# A nanobody against a GreA/GreB family elongation factor

The target, a GreA/GreB family elongation factor from Alcanivoracaceae: MVRKYAVRNPCCFPPGPGEISAVLGKLEALNHADGEPRASVGTIVRMEDLLSGEQGFFQLVWPDDAAPEQDRLSILSPLGAALLGARCGDEVTVTLFGCRCDFRVLALREARPPEDSAVPS

The starting nanobody (VHH): QLQLVESGGGLVQAGGSLRLSCTASGSPRLMGWFRQGPGKEREFVAVIFIKDGSKYYVDSVKGRFTISRDNAKNTLYLQMNSLKSEDTAVYYCAAVPPGSTSAYLYWGKGTRVTVSS

The site included a helical stretch of the target, bearing Ile20, Leu24, Glu28 and Asn31, which lay mostly against the nanobody's framework. The nanobody's loops met target Val41, Gly42, Trp62 and the acidic pair Asp64 and Asp65. Residues are numbered sequentially along each chain, without an antibody scheme. All structures and outcomes here were computed, and none was tested experimentally.

## The rim at target Gly42 and Asp64

The first design combined Thr101Tyr and Leu105Phe. Binder Thr101 had rested on target Gly42, while Leu105 only grazed target Asn31. The pair was predicted to improve binding and became the running best. Tyr101 kept the contact with Gly42 and added a hydrogen bond to target Gln59, and Phe105 reached target Leu27. Both larger side chains might have helped, but this design could not separate them.

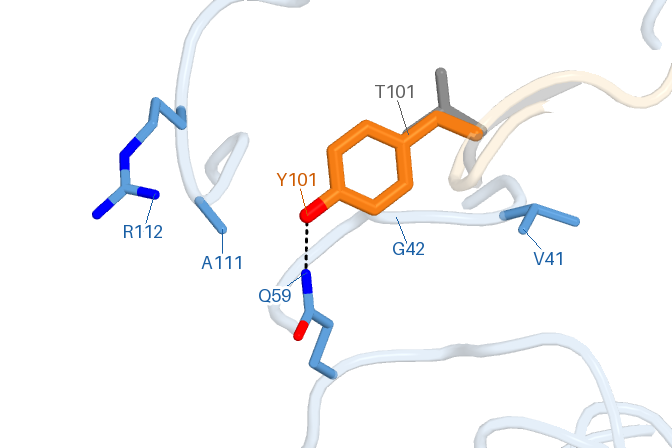
Thr101Tyr, with the old side chain gray, the new one orange, and target Val41, Gly42, Gln59, Ala111 and Arg112 blue. In every panel, a dashed line is a polar contact in that particular model; the text goes by what most predictions agree on, which may be fewer bonds.

Lys51Gly removed a binder side chain that lay against target Asp64. This design was predicted to bind better and was carried forward. Gly51 hardly reached the aspartate. The lysine had formed no salt bridge despite its charge, so removing it may have relieved crowding or eased the turn of the loop at little cost.

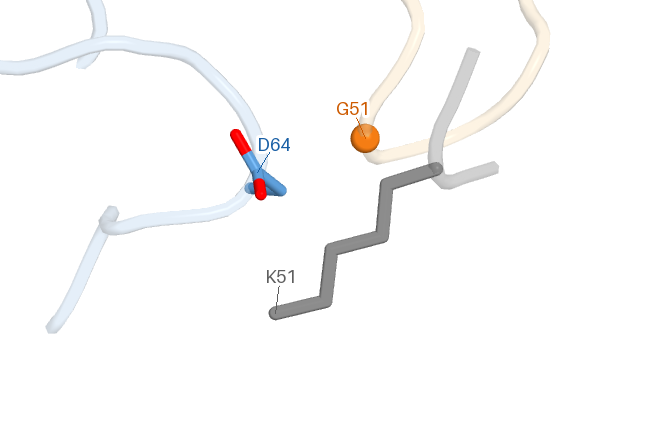
Lys51Gly beside target Asp64.

## The helical face and its surroundings

Leu30Val and Val47Tyr were made together, at binder residues that touched target Trp62 and Leu24, respectively. Predicted binding was far worse, and the nanobody could not be placed reliably. Valine may have been too short or tyrosine too bulky, but neither could be singled out.

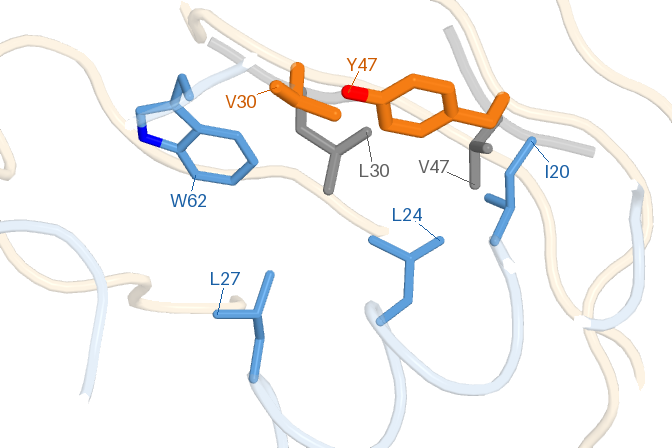
Val47Tyr and Leu30Val with target Ile20, Leu24, Leu27 and Trp62.

Tyr56Ile replaced a ring that, in the running best, spanned target Pro15, Ile20 and Leu76. The substitution was predicted to impair binding severely. Ile56 reached only Ile20, which suggested that this nonpolar patch called for breadth as well as hydrophobicity.

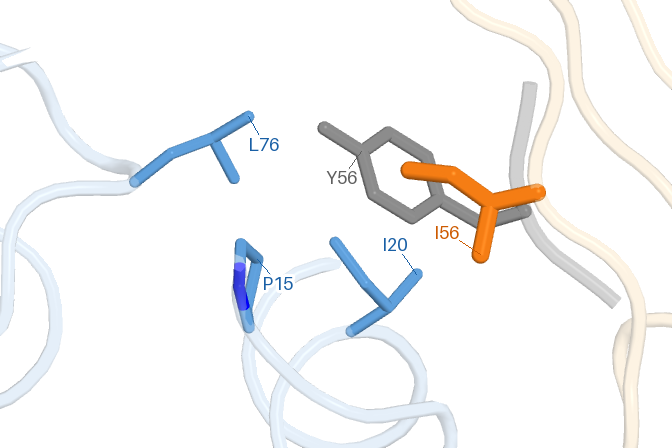
Tyr56Ile with target Pro15, Ile20 and Leu76.

Binder Phe105 lay against target Leu27 and Glu28 and made a backbone hydrogen bond to target Asn31. With Phe105Ser, the nanobody was predicted to bind worse. Serine hydrogen-bonded to Asn31 but gave up the ring's packing. Binder Trp107 also left Glu28, and binder Tyr101 lost touch with target Pro113 and Pro114, so the loop as a whole may have loosened.

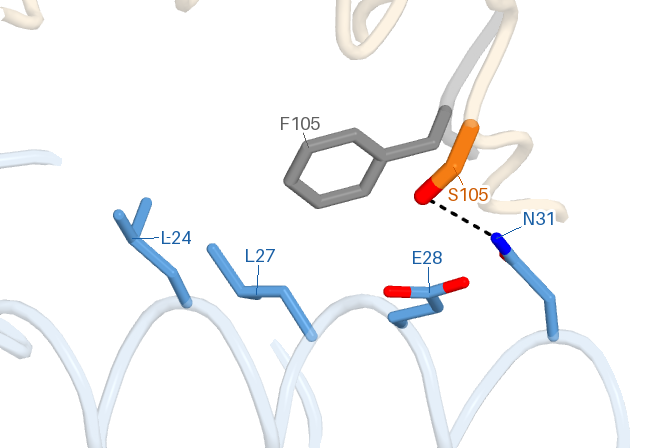
Phe105Ser with target Leu24, Leu27, Glu28 and Asn31.

Phe105Ile exchanged the same ring for an aliphatic side chain. The design was predicted to bind far worse. Ile105 still touched target Leu27, but the backbone bond to Asn31 was gone. Elsewhere, binder Ser102 gained a backbone hydrogen bond to target Trp62, and binder Asp59 left target Pro17. Isoleucine branches close to the main chain, which may have disturbed the backbone geometry here.

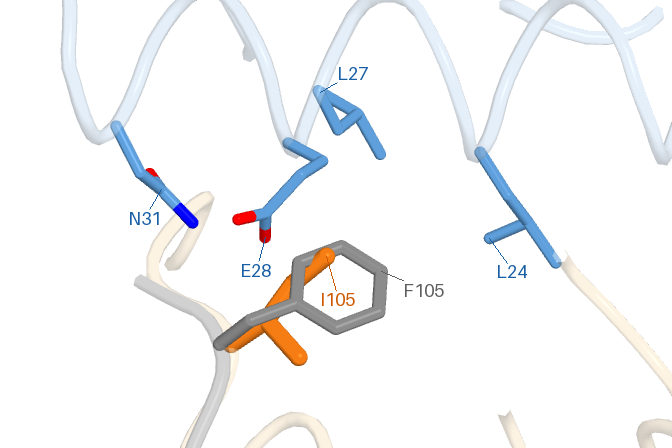
Phe105Ile with target Leu24, Leu27, Glu28 and Asn31.

## The edge at target Pro63 and Asp64

Gly51Leu placed a nonpolar side chain where the binder's glycine only brushed target Asp64. It was predicted to impair binding. Leu51 settled against the aspartate, while binder Leu30 lost its contact with target Trp62. Covering a carboxylate with hydrocarbon probably offered little in return.

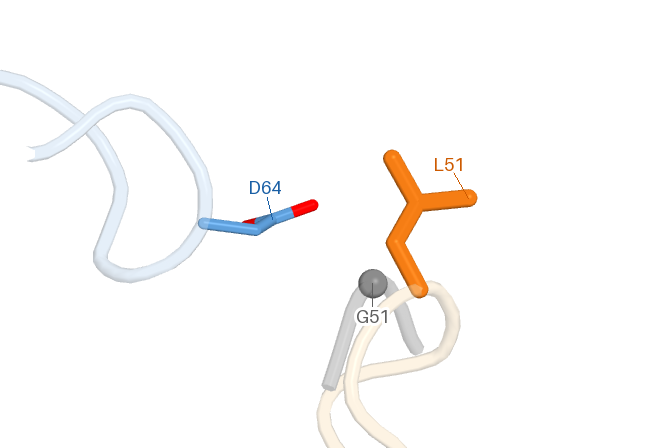
Gly51Leu beside target Asp64.

Gly51Tyr put an aromatic ring in the same place, and predicted binding was worse than for the running best. Tyr51 met target Pro63 and Asp64, but binder Phe49 lost Pro63 and binder Tyr56 lost target Leu76. Lysine, leucine and tyrosine had all made more contact here than glycine and fared worse, suggesting that bulk at this edge interfered with the fit elsewhere.

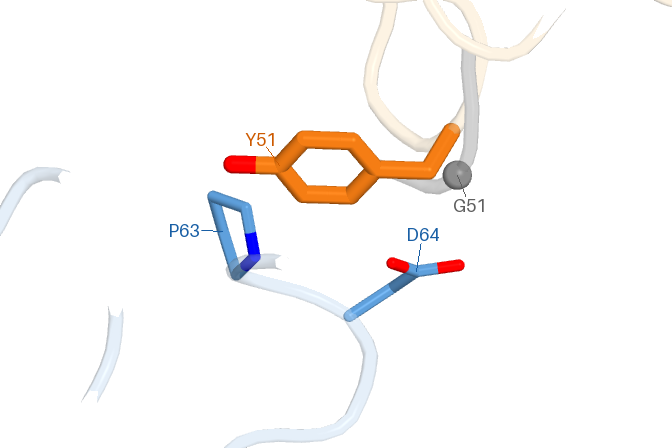
Gly51Tyr with target Pro63 and Asp64.

## From target Asn31 to Pro15

Phe105Leu restored the starting residue in place of the ring that lay on target Leu27 and Glu28. The design was predicted to bind better and became the running best. Leu105 gave up that packing but kept the backbone bond to target Asn31. Binder Ser100 now touched target Pro114, Tyr101 regained its hydrogen bond to target Gln59, and Ser102 its backbone bond to target Trp62, although binder Asp59 left target Pro17. Leucine seemed to let the loop seat more fully. The reversal also pointed to Thr101Tyr as the useful half of the first design.

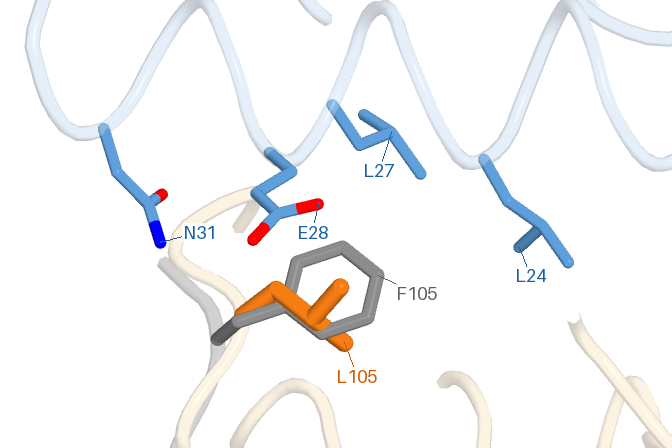
Phe105Leu with target Leu24, Leu27, Glu28 and Asn31.

Tyr56Thr put a small polar residue where the ring covered target Pro15, Ile20 and Leu76. Much worse binding was predicted. Thr56 hydrogen-bonded to the backbone of Pro15 and touched target Gly16, Pro17 and Ile20, and binder Val47 also reached Ile20. However, binder Leu30 and Phe49 both lost target Trp62, and the salt bridge from binder Arg42 to target Glu28 broke. Like isoleucine, threonine fell short of Leu76, and its new contacts apparently could not replace the ring's reach.

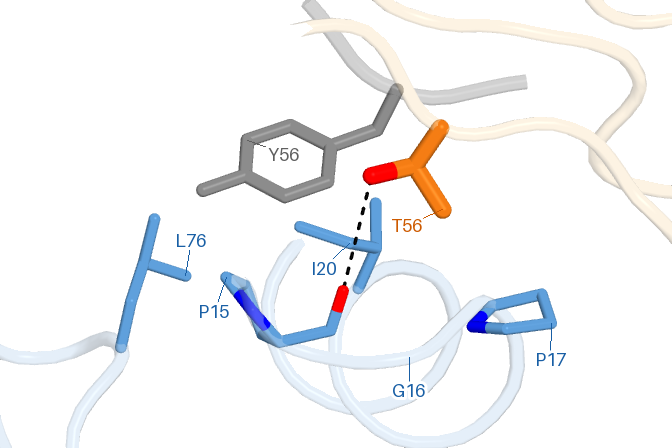
Tyr56Thr with target Pro15, Gly16, Pro17, Ile20 and Leu76.

Leu105His altered the residue whose backbone bond held target Asn31. It was predicted to impair binding greatly. His105 kept that bond, touched target Leu27 and Glu28, and added hydrogen bonds to Asn31 and the Glu28 backbone. Binder Ala103 reached Leu27 too. Yet binder Ser100 parted from target Pro114, and binder Tyr101 from target Gln59. Closer engagement of the helix may have drawn the loop away from more valuable partners.

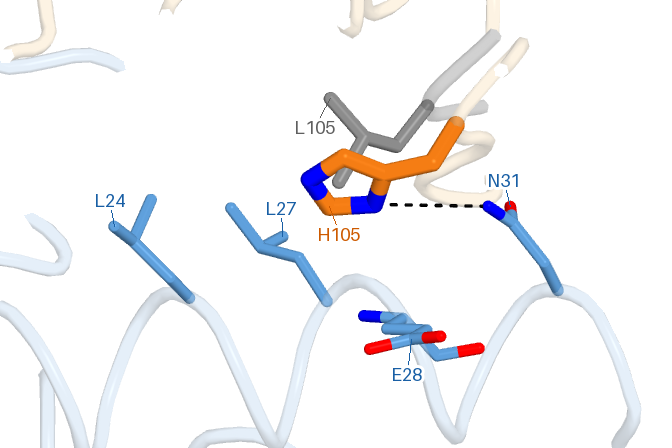
Leu105His with target Leu24, Leu27, Glu28 and Asn31.

## Around target Trp62, Gln59 and Pro114

Arg29Leu and Leu30Phe changed two binder residues that leaned on target Trp62, the arginine also forming salt bridges with target Asp64 and Asp65. The design was predicted to bind far worse, and no dependable arrangement of the complex emerged. Lost charge pairing and crowding at the tryptophan were both plausible causes, but neither was isolated.

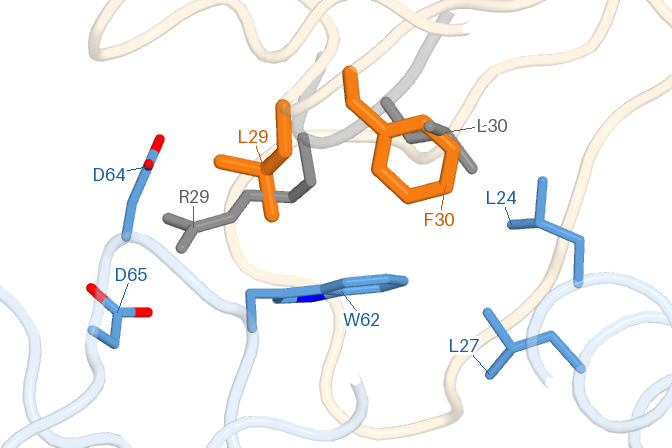
Arg29Leu and Leu30Phe with target Leu24, Leu27, Trp62, Asp64 and Asp65.

Ser100Arg and Leu105Arg introduced positive charges where serine touched target Pro114 and leucine made its backbone bond to target Asn31. Together they were predicted to impair binding sharply. Arg100 merely skimmed target Val41, as Arg105 did Asn31. Binder Asp59 recovered target Pro17, but binder Arg42 lost its salt bridge and Tyr101 left target Gln59. The long side chains seemed to shift the pose without finding partners, though their separate effects were unknown.

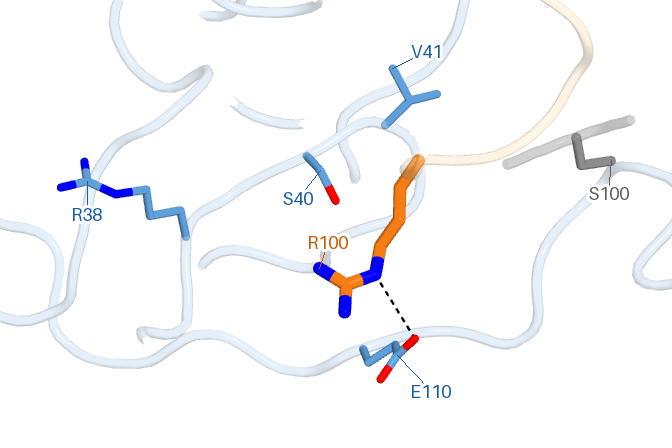
Ser100Arg, with the old binder laid onto the new pose, near target Arg38, Ser40, Val41 and Glu110.

Tyr101Val shortened a side chain that lay across target Gly42, Gln59 and the stretch from Ala111 to Pro114, and that hydrogen-bonded to Gln59. This nanobody was predicted to bind worse. Valine made only glancing contact with target Val41, Gly42 and Ala111. Binder Leu105 gained target Glu28, but Ser100 lost target Pro114 and Ser102 its bond to target Trp62. Like the original threonine, valine was probably too short to bridge these segments.

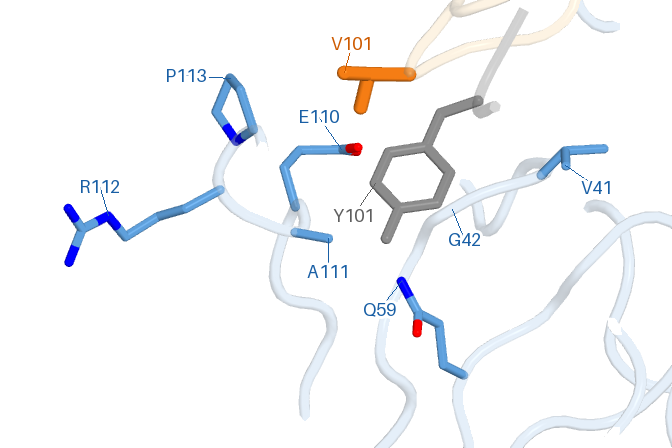
Tyr101Val with target Val41, Gly42, Gln59 and Glu110 through Pro113.

Gly51Lys, at the residue that just grazed target Asp64, was paired with Pro98Gly, at one with no consistent target contact. Predicted binding was far worse. Lys51 again lay against Asp64, while binder Phe44, Tyr56 and Ser100 lost target Leu24, Leu76 and Pro114, respectively. Lysine had already compared poorly with glycine, and removing the proline may also have made its loop too flexible.

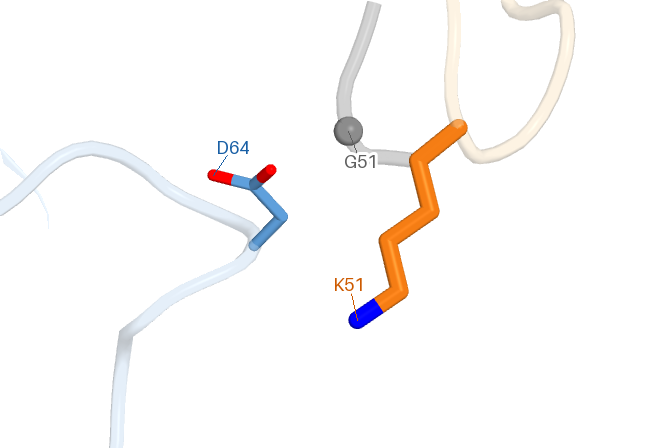
Gly51Lys beside target Asp64.

Tyr56Ile and Ser102Lys changed both the ring over target Pro15, Ile20 and Leu76 and the serine with a backbone bond to target Trp62. The combination was predicted to bind much worse, with a placement too uncertain to assign contacts. Tyr56Ile had been very costly alone, so the lysine's effect could not be judged.

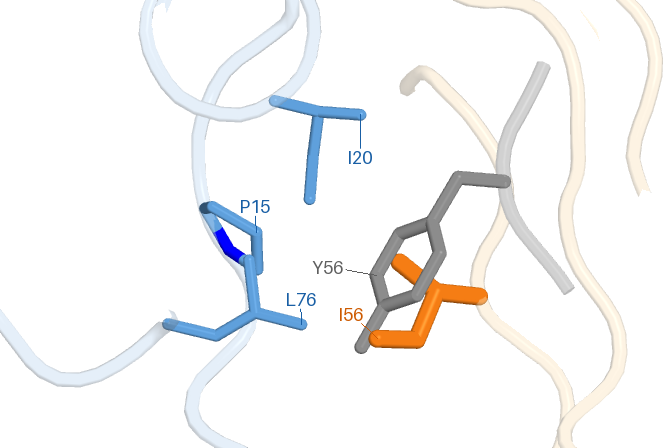
Tyr56Ile with target Pro15, Ile20 and Leu76.

## The interface as a whole

The best design overall: QLQLVESGGGLVQAGGSLRLSCTASGSPRLMGWFRQGPGKEREFVAVIFIGDGSKYYVDSVKGRFTISRDNAKNTLYLQMNSLKSEDTAVYYCAAVPPGSYSAYLYWGKGTRVTVSS

It differed from the start only by Lys51Gly and Thr101Tyr, and was predicted to bind far better, with a confidently modelled interface.

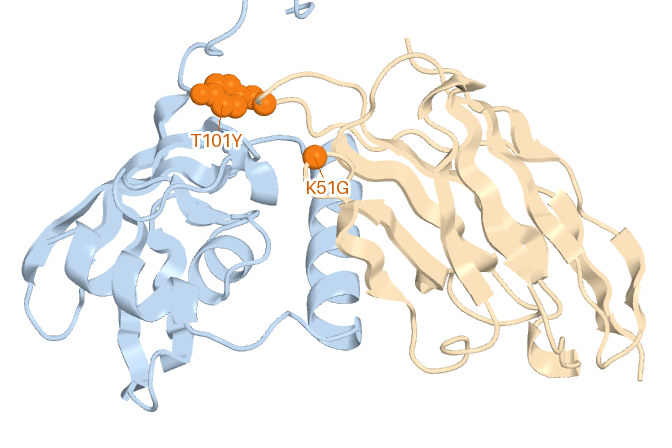
The final complex, with the target pale blue, the binder pale orange, and the side chains that differ from the start as orange spheres.

The predictions favored a binder with tyrosines at two positions: 56, spanning target Pro15, Ile20 and Leu76, and 101, linking target Gly42 and Gln59 to Ala111 through Pro114. They preferred glycine at binder position 51 and leucine at 105, with its backbone bond to target Asn31.

The favored design also kept binder Arg29 and Arg42 paired with the target's acidic residues, binder Leu30, Phe49 and Val96 around target Trp62, and binder Phe34, Phe44 and Val47 on target Leu24, although none of these was varied alone. The predictions disfavored shortening either tyrosine, adding bulk at 51, and gaining local contacts at the expense of those across the rest of the interface.